Interviewer: What is the target, and what do we start from?

Designer: It is a phosphohydrolase from bacteria, an enzyme of the kind that uses water to cleave phosphate bonds. The sequence shown may be only one domain of it. The binder is a minibinder of 63 residues.

Interviewer: Here are the two sequences, for reference.
Target: MKEPIFRDAVGRLENSIRRMQANDSSGHDWWHTWRVRNLATYIASKENADLLVVELAALLHDVSDWKFNIDEKAGFDNVKGLLVVNKLEKYTRPVISCIRNISFKGAGVPDKSGSIEAQCVQDADRLDAIGAIGIARTFAFGGHHNRTLFDPEAKPVMVTSFEQYKSQNSPTINHFYEKLFLLRDRLNTNTAKRIAANRHQYLEDFIKQFMDEWNGSDFIREPDH
Starting binder: MDELDELQDSLGQYAKEQNGKNIAGIRMIADIAFDILAEDSDDPEAVEKSREEFSEYLDEIEQ

A model of the two together, with the target as the first chain:
Amino acid sequence: MKEPIFRDAVGRLENSIRRMQANDSSGHDWWHTWRVRNLATYIASKENADLLVVELAALLHDVSDWKFNIDEKAGFDNVKGLLVVNKLEKYTRPVISCIRNISFKGAGVPDKSGSIEAQCVQDADRLDAIGAIGIARTFAFGGHHNRTLFDPEAKPVMVTSFEQYKSQNSPTINHFYEKLFLLRDRLNTNTAKRIAANRHQYLEDFIKQFMDEWNGSDFIREPDH
Amino acid sequence: MDELDELQDSLGQYAKEQNGKNIAGIRMIADIAFDILAEDSDDPEAVEKSREEFSEYLDEIEQ
């Protein structure tokens, strides 16, 4: 197939996704999808994965996400519909296979194995959840769902089932311990692990500064160090 | 025009494959696709006519 015809179809799919994600204030907007697509294709290029499948799966990964669909089947049907109307139907099976299990389902819930393409997309999505942008996204999501910032009397909870994870409504700071700090060690590809080092360090530095301010350490602390 | 005919064929095929299910999802995808096509079309009235015809089709199979 000629490359320009494929790029035109992807461009139309992009347009569809931008319209679906317009005005999202929860941190799952088009620009999140755009960053994940860029990361996933970079990782795929280093991991010798199918770039076409990875790009499409990255663009579509939030369409099927449990957080945005009442019915998981409806989410995958919509992924298929978007591929069909944009003349990308032949990618339906490998794309759905990529995105089926990329969501984090809880600290005590094991990740499912996937193809190298699925690993690239999952790693990219998880990388976007950490670091400076990931922090901003976490608080945007918490605010959208009426979560408090922090409650020192509410301890982080390691859930052992997906149903428990879906029902969590803990303060936003607890999400760092319940998910974000765990993501580095659950990455699949060596490429993603290398990128994660600085992003994970930034999470640690942020929490340390947050707690110093919460505890007043920055105004009662003596300058000996 | 070729793009409108191709969209109508694709939506028709997708709706048939859903066998009367996921009508809300089909409407959402169709409306987005028609909006995109209408913005670039030489004949936006033809696009809107096709949108209305597809919506009526969905109403019929939803019953």
């Amino acid at each position: 197939m000629k490359e320009p015809i494929f790029r035109d179809a992807v461009g139309r799919l992009e347009n569809s996704i931008r319209r679906m994600q317009a005005n999202d204030s929860s941190g799952h907007d088009w620009w999140h999808t755009w960053r994940v697509r860029n990361l996933a294709t970079y990782i795929a290029s280093k991991e010798n994965a199918d770039l076409l499948v990875v790009e499409l799966a990255a663009l579509l990964h939030d369409v099927s996400d449990w957080k945005f669909n009442i019915d998981e089947k409806a989410g995958f049907d919509n992924v298929k519909g978007l591929l069909v109307v944009n003349k990308l139907e032949k990618y339906t099976r490998p794309v759905i296979s990529c995105i089926r299990n990329i969501s984090f389902k809880g600290a005590g819930v094991p990740d499912k194995s996937g193809s190298i393409e699925a690993q690239c997309v999952q790693d990219a999505d998880r990388l976007d959840a950490i670091g400076a942008i990931g922090i901003a996204r976490t608080f945007a999501f918490g605010g959208h769902h009426n979560r408090t910032l922090f409650d020192p009397e509410a301890k982080p909870v390691m859930v052992t089932s997906f149903e428990q994870y879906k029902s969590q409504n803990s303060p936003t700071i607890n999400h760092f311990y319940e998910k974000l700090f765990l993501l580095r060690d659950r990455l699949n590809t060596n490429t993603a692990k290398r990128i994660a080092a600085n992003r994970h360090q930034y999470l640690e530095d942020f929490i340390k500064q947050f707690m110093d301010e919460w505890n007043g350490s920055d105004f009662i602390r003596e300058p000996d160090h | 025009m070729d793009e409108l005919d191709e969209l109508q064929d694709s939506l028709g095929q997708y709706a048939k494959e859903q066998n009367g299910k996921n009508i809300a999802g089909i409407r959402m995808i169709a409306d987005i696709a028609f909006d995109i096509l209408a913005e670039d079309s030489d004949d936006p009235e033809a696009v809107e006519k096709s949108r209305e015809e597809f919506s009526e089709y969905l109403d019929e199979i939803e019953q």
Where on the target does the binder sit?

Designer: On a mostly helical surface. One part runs from the target's R12 to M20, the other from F68 to E89. Greasy residues such as M20, L82, V84 and V85 lie among charged ones: R19, K80 and K87 are positive, D77 and E89 negative. In the starting model, binder helix 1 lies along the second part, with L7 and L11 against V85, Y14 near D77 and G81, E6 paired with K87 and E17 with K80. Binder helix 2 reaches both parts: I29 sits among N78, G81, L82 and V85, while M28, I32, I36 and E39 face the stretch from N15 to M20. Everything here, shapes and binding effects alike, comes from computation; none of it has been measured.

Interviewer: The first step is I29→M, in helix 2. Is the I29→M variant predicted to be the better binder here?

Designer: No, it is predicted to be much worse, so the parent sequence stays as it is. I29 nestles against the target's N78, G81, L82 and V85. The model finds no reliable position for M29, so those contacts can't be counted on. A plausible reason is that methionine's long, flexible chain settles less well here than compact isoleucine.

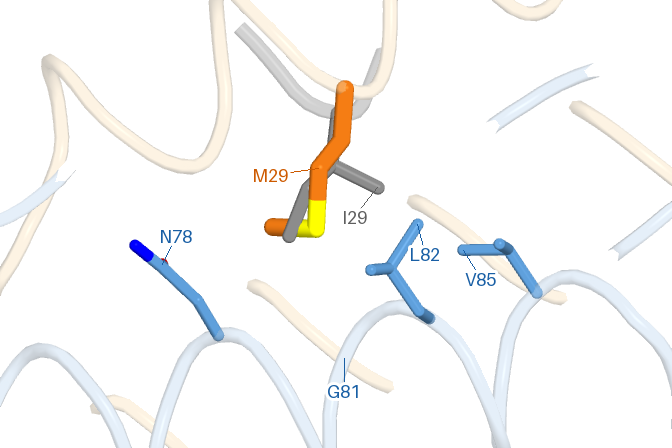
Close-up of I29→M, with the old side chain in gray, the new one in orange and the target's N78, G81, L82 and V85 in blue. Each close-up shows one of several predicted models, with close polar atoms joined by dashes; the description keeps to bonds found in a majority of the models.

Interviewer: The next step pairs I36→L, in helix 2, with R51→K, in helix 3. Does this variant bind the target less or more avidly than the parent sequence?

Designer: More avidly, by prediction, and both edits join the parent sequence. L36 touches the same target residues as I36 did: N15, S16 and R19. Position 51 has no steady contact before or after, and its positive charge is kept. The contacts therefore don't explain the gain, and the pair can't be split from this result.

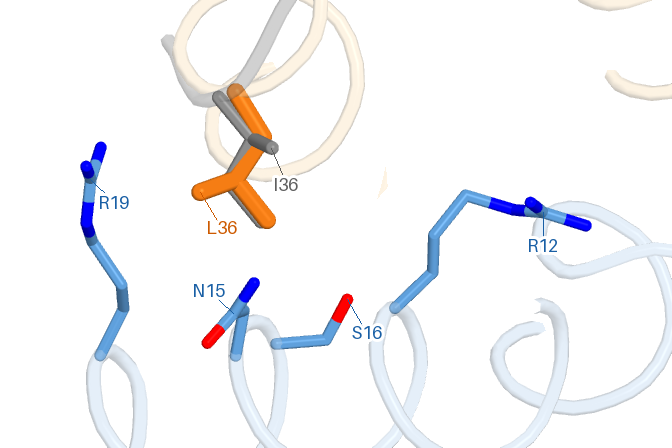
Close-up of I36→L beside the target's R12, N15, S16 and R19.

Interviewer: Now M28→Q together with L36→I, both in helix 2. Does this variant retain less affinity for the target than the parent sequence?

Designer: Yes, it is predicted to retain less, and the parent sequence is unchanged. M28 rests on the target's M20; Q28 still does, and touches F68 as well. I36 keeps the neighbors L36 had, while Y14, in helix 1, loses its contact with K80. Glutamine's polar end may be a poor match for greasy M20 and F68, but the two edits came together, so the blame can't be assigned.

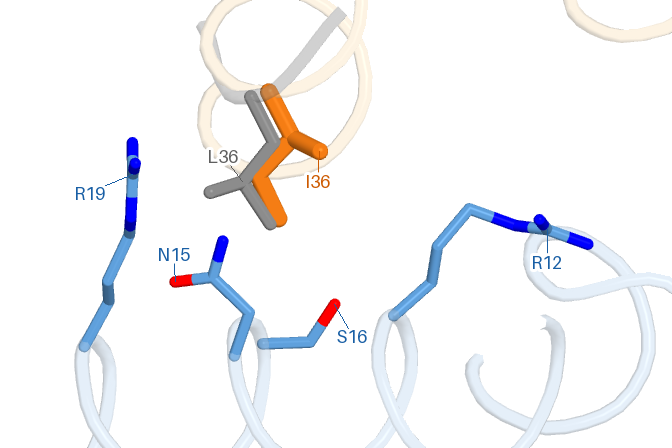
Close-up of L36→I beside the target's R12, N15, S16 and R19.

Interviewer: Next is K16→R, in helix 1. Is the K16→R variant predicted to be the better binder?

Designer: No, the two are predicted to be comparable, and the parent sequence keeps K16. Neither side chain has a steady contact with the target, and both carry a positive charge, so a small effect is unsurprising.

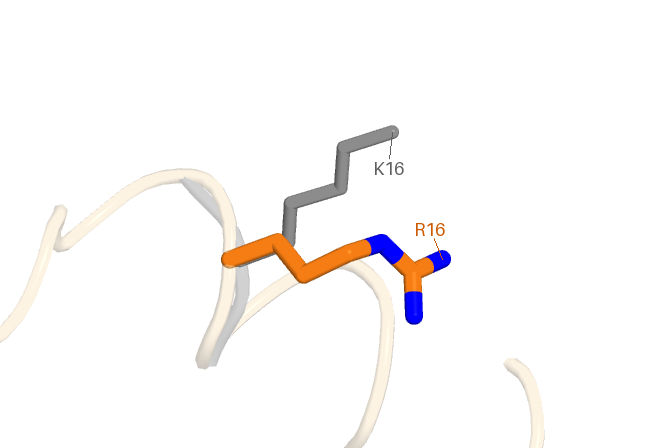
Close-up of K16→R, with no target residue near enough to be drawn.

Interviewer: This step joins L36→I with E39→Y, one helical turn further along. Would this variant hold the target less or more avidly than the parent sequence?

Designer: Less avidly, according to the model, so neither edit is kept. I36 again touches N15, S16 and R19. The visible change is at position 39: E39 forms a salt bridge with the target's R19, and Y39 finds no steady partner. Tyrosine has no negative charge to offer R19, which may account for some of the loss, though L36→I could contribute too.

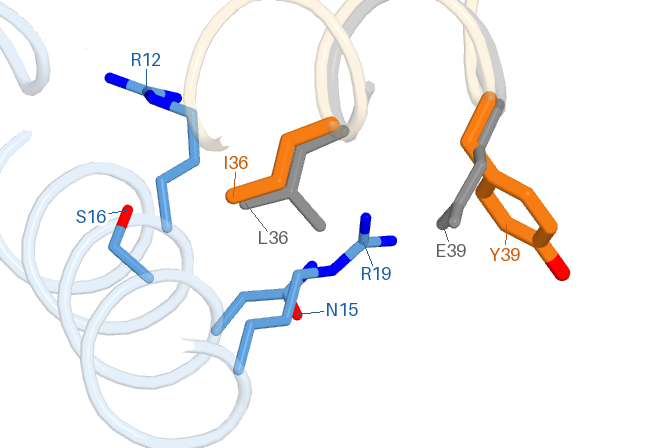
Close-up of the L36→I and E39→Y edits beside the target's R12, N15, S16 and R19.

Interviewer: Then I61→L, in helix 3. Does the I61→L variant retain less affinity than the parent sequence?

Designer: No, it is predicted to retain about the same, and the parent sequence keeps I61. The position has no steady contact with the target in either form, and the two side chains are alike in size and greasiness.

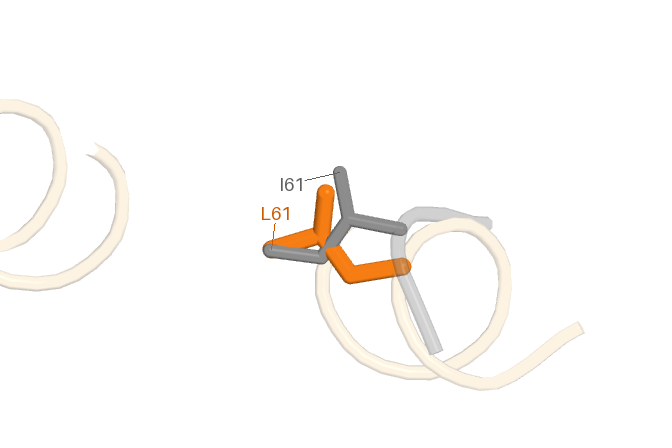
Close-up of I61→L, with no target residue near enough to be drawn.

Interviewer: Three edits now: L7→F and Q18→L in helix 1, and M28→D in helix 2. Is this variant predicted to be the better binder?

Designer: No, it is predicted to be worse, and the parent sequence stands. F7 still meets the target's V85, and L18 still meets D77, as Q18 did. D28, however, has no steady contact where M28 had M20, and L36 loses its touch on S16. A short, charged aspartate is a poor substitute for methionine beside greasy M20, which is a likely part of the story, but the three edits aren't separated.

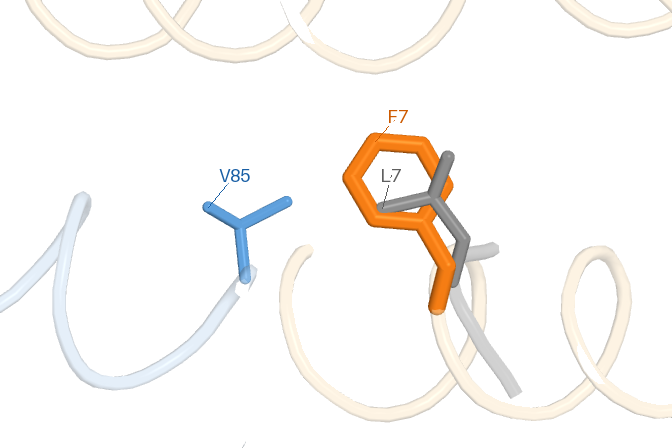
Close-up of L7→F beside the target's V85.

Interviewer: Next, Y14→F, in helix 1. Does the Y14→F variant bind less or more avidly than the parent sequence?

Designer: More avidly, and the predicted gain is large; F14 enters the parent sequence. Y14's side chain makes a hydrogen bond to the backbone of the target's D77 and touches K80, G81 and V84. F14 has no hydroxyl, so that bond goes, and it rests on D77 and G81 instead. Elsewhere, N22 gains contact with A74, and M28 with F68. Perhaps the less polar ring suits this spot better, and those new contacts may help, but the hydrogen bond evidently isn't essential in the model.

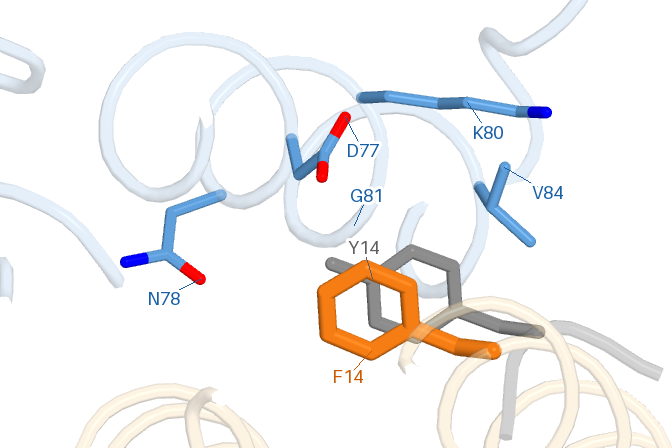
Close-up of Y14→F beside the target's D77, N78, K80, G81 and V84.

Interviewer: Back to position 36, with L36→Y. Does this variant retain less affinity than the parent sequence?

Designer: Yes, it is predicted to retain far less, and L36 stays. L36 sits against the target's N15, S16 and R19. Y36 touches R12 and N15 instead, giving up S16 and R19. The tyrosine ring is probably too bulky to take leucine's place.

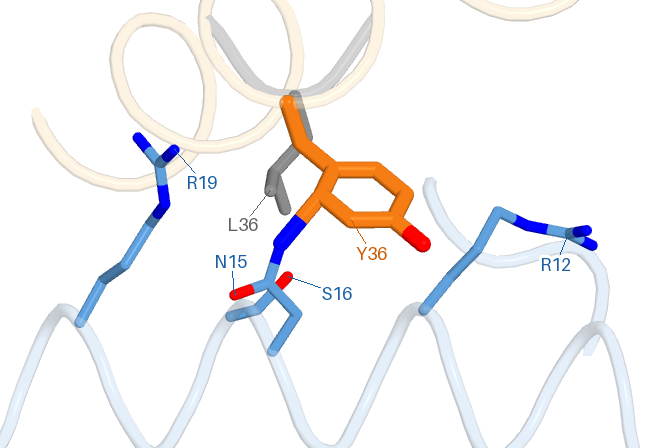
Close-up of L36→Y beside the target's R12, N15, S16 and R19.

Interviewer: Another set of three: D2→T near the start of the chain, K16→R in helix 1 and A33→S in helix 2. Is this variant predicted to be the better binder?

Designer: Yes, it is predicted to be better, and all three edits join the parent sequence. Positions 2 and 16 have no steady contact before or after, and S33 only grazes the target's V85, which A33 didn't reach. That is too little to explain the gain. K16→R made no clear difference alone in an earlier parent sequence, so D2→T, A33→S or the combination may matter more.

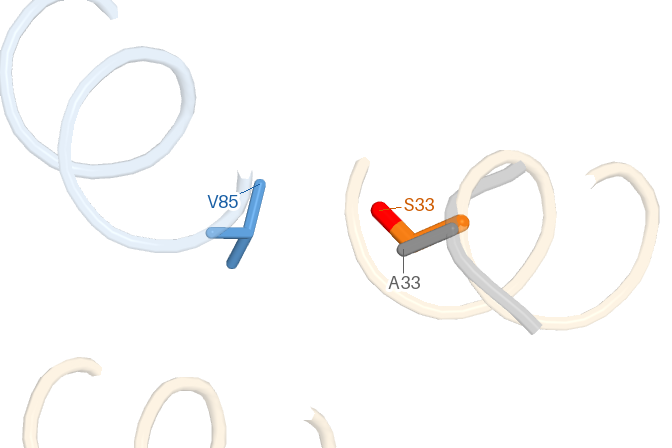
Close-up of A33→S beside the target's V85.

Interviewer: Now E17→R in helix 1 with I32→A in helix 2. Does this variant bind less or more avidly than the parent sequence?

Designer: Less avidly, the model suggests, so both edits are dropped. E17 forms a salt bridge with the target's K80; R17 can't, and only brushes V84 and E89. A32 keeps S16 and R19 but no longer reaches M20, as I32 does. Further off, L7 loses V85 and Q13 loses its hydrogen bond to E89. Alanine's small size may leave M20 poorly covered, though E17→R is an equally open suspect.

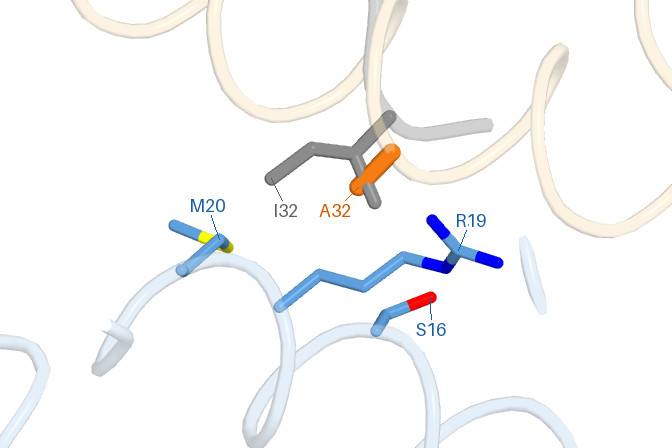
Close-up of I32→A beside the target's S16, R19 and M20.

Interviewer: The same two positions, differently filled: E17→K and I32→T. Does this variant retain less affinity than the parent sequence?

Designer: No, it is predicted to retain about the same, and the parent sequence isn't changed. K17 gives up the salt bridge with K80 and lies only lightly against E89. T32, larger than alanine, still touches S16, R19 and M20, and I29 gains contact with M20. Those kept and added contacts may offset the lost salt bridge, but the pair hides each edit's own effect.

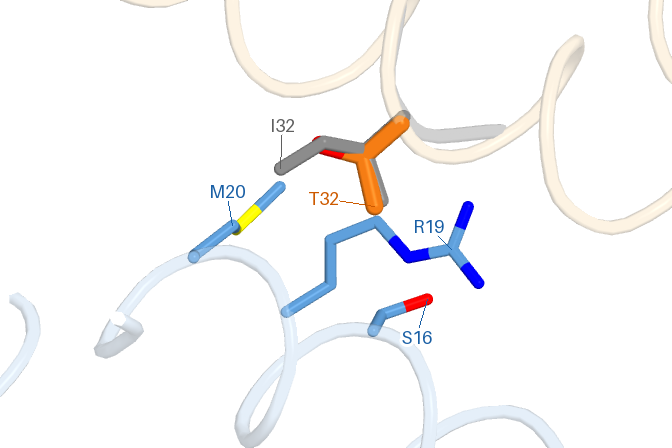
Close-up of I32→T beside the target's S16, R19 and M20.

Interviewer: Three edits again: L7→M in helix 1, N22→K in the loop and L36→W in helix 2. Is this variant predicted to be the better binder?

Designer: No, it is predicted to be much worse, and the parent sequence holds. None of the new side chains settles into a dependable position. At stake are L7's contact with V85, N22's contact with A74 and hydrogen bond to N78, and L36's place against N15, S16 and R19. With all three changed at once, this step can't say which matters most.

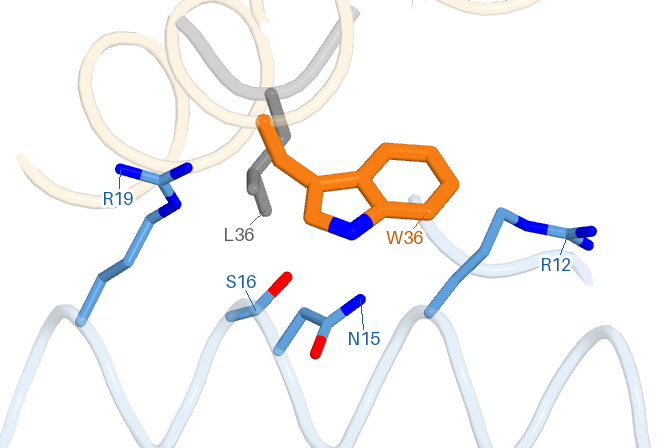
Close-up of L36→W beside the target's R12, N15, S16 and R19.

Interviewer: Next, L7→N in helix 1 with M28→L in helix 2. Does this variant bind less or more avidly than the parent sequence?

Designer: Far less avidly, by prediction, and neither edit is kept. N7 loses the contact with the target's V85, while L28 keeps M20 but loses F68. Asparagine is polar and V85 is greasy, so that mismatch is a reasonable suspect, with M28→L a possible contributor.

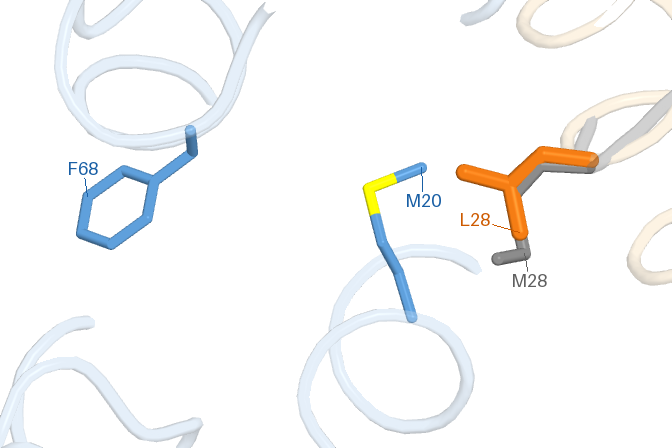
Close-up of M28→L beside the target's M20 and F68.

Interviewer: And L36→W by itself? Does it retain less affinity than the parent sequence?

Designer: Yes, it is predicted to retain less, so L36 remains. W36 touches R12 and N15 but not S16 or R19, the same shift seen with Y36. Again, a large aromatic ring seems too big for the place leucine fills.

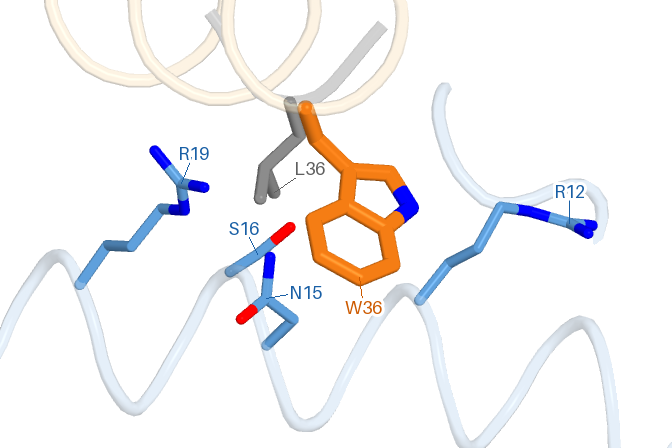
Close-up of L36→W, made alone, beside the target's R12, N15, S16 and R19.

Interviewer: Which sequence does that leave on top?

Designer: The parent sequence from the D2→T, K16→R and A33→S step. It also carries I36→L, R51→K and Y14→F, and is predicted to bind far better than the starting design.
Best design: MTELDELQDSLGQFAREQNGKNIAGIRMIADISFDLLAEDSDDPEAVEKSKEEFSEYLDEIEQ

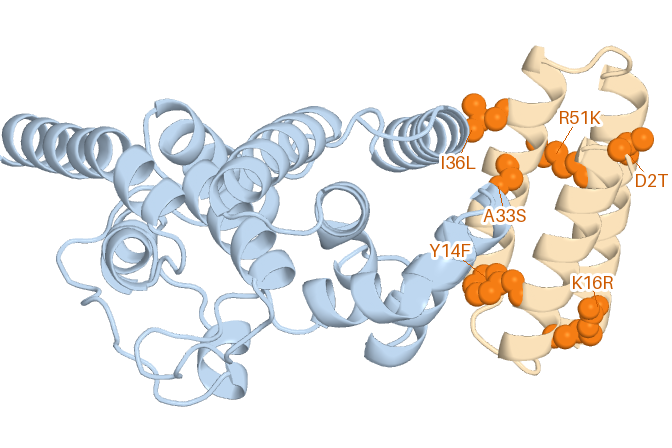
The whole complex, with the target in pale blue, the binder in pale orange and the side chains that differ from the start as orange spheres.

Interviewer: So what does this target want from a binder?

Designer: The predictions favor a greasy core with charged pairs around it. On helix 1, that means F14 against D77 and G81, the best-supported gain because it was tested alone. It also means a greasy residue at position 7 facing V85: leucine is the safe choice, since every variant that replaced it fared worse, though always alongside other edits.

On helix 2, keep I29 among N78, G81, L82 and V85, and avoid methionine there. Position 36 wants a mid-sized greasy side chain against N15, S16 and R19. Leucine is favored, tyrosine and tryptophan are best avoided, and isoleucine's standing is less certain because it was never tested alone. M28 suits M20 and F68; glutamine, aspartate and leucine all appeared in weaker variants, but never by themselves. At position 32, reaching M20 seems useful: isoleucine does so, and threonine may serve.

For charge, E6 faces K87 and E39 faces R19, and keeping both negative is sensible, though E6 was never varied and E39 only in a pair. E17's bridge to K80 looks less critical, since a variant without it held level. N22, which bonds to N78, is worth keeping, but its own weight is untested. Away from the contacts, K16→R and I61→L changed little, so the surer place to look for large effects is the interface itself.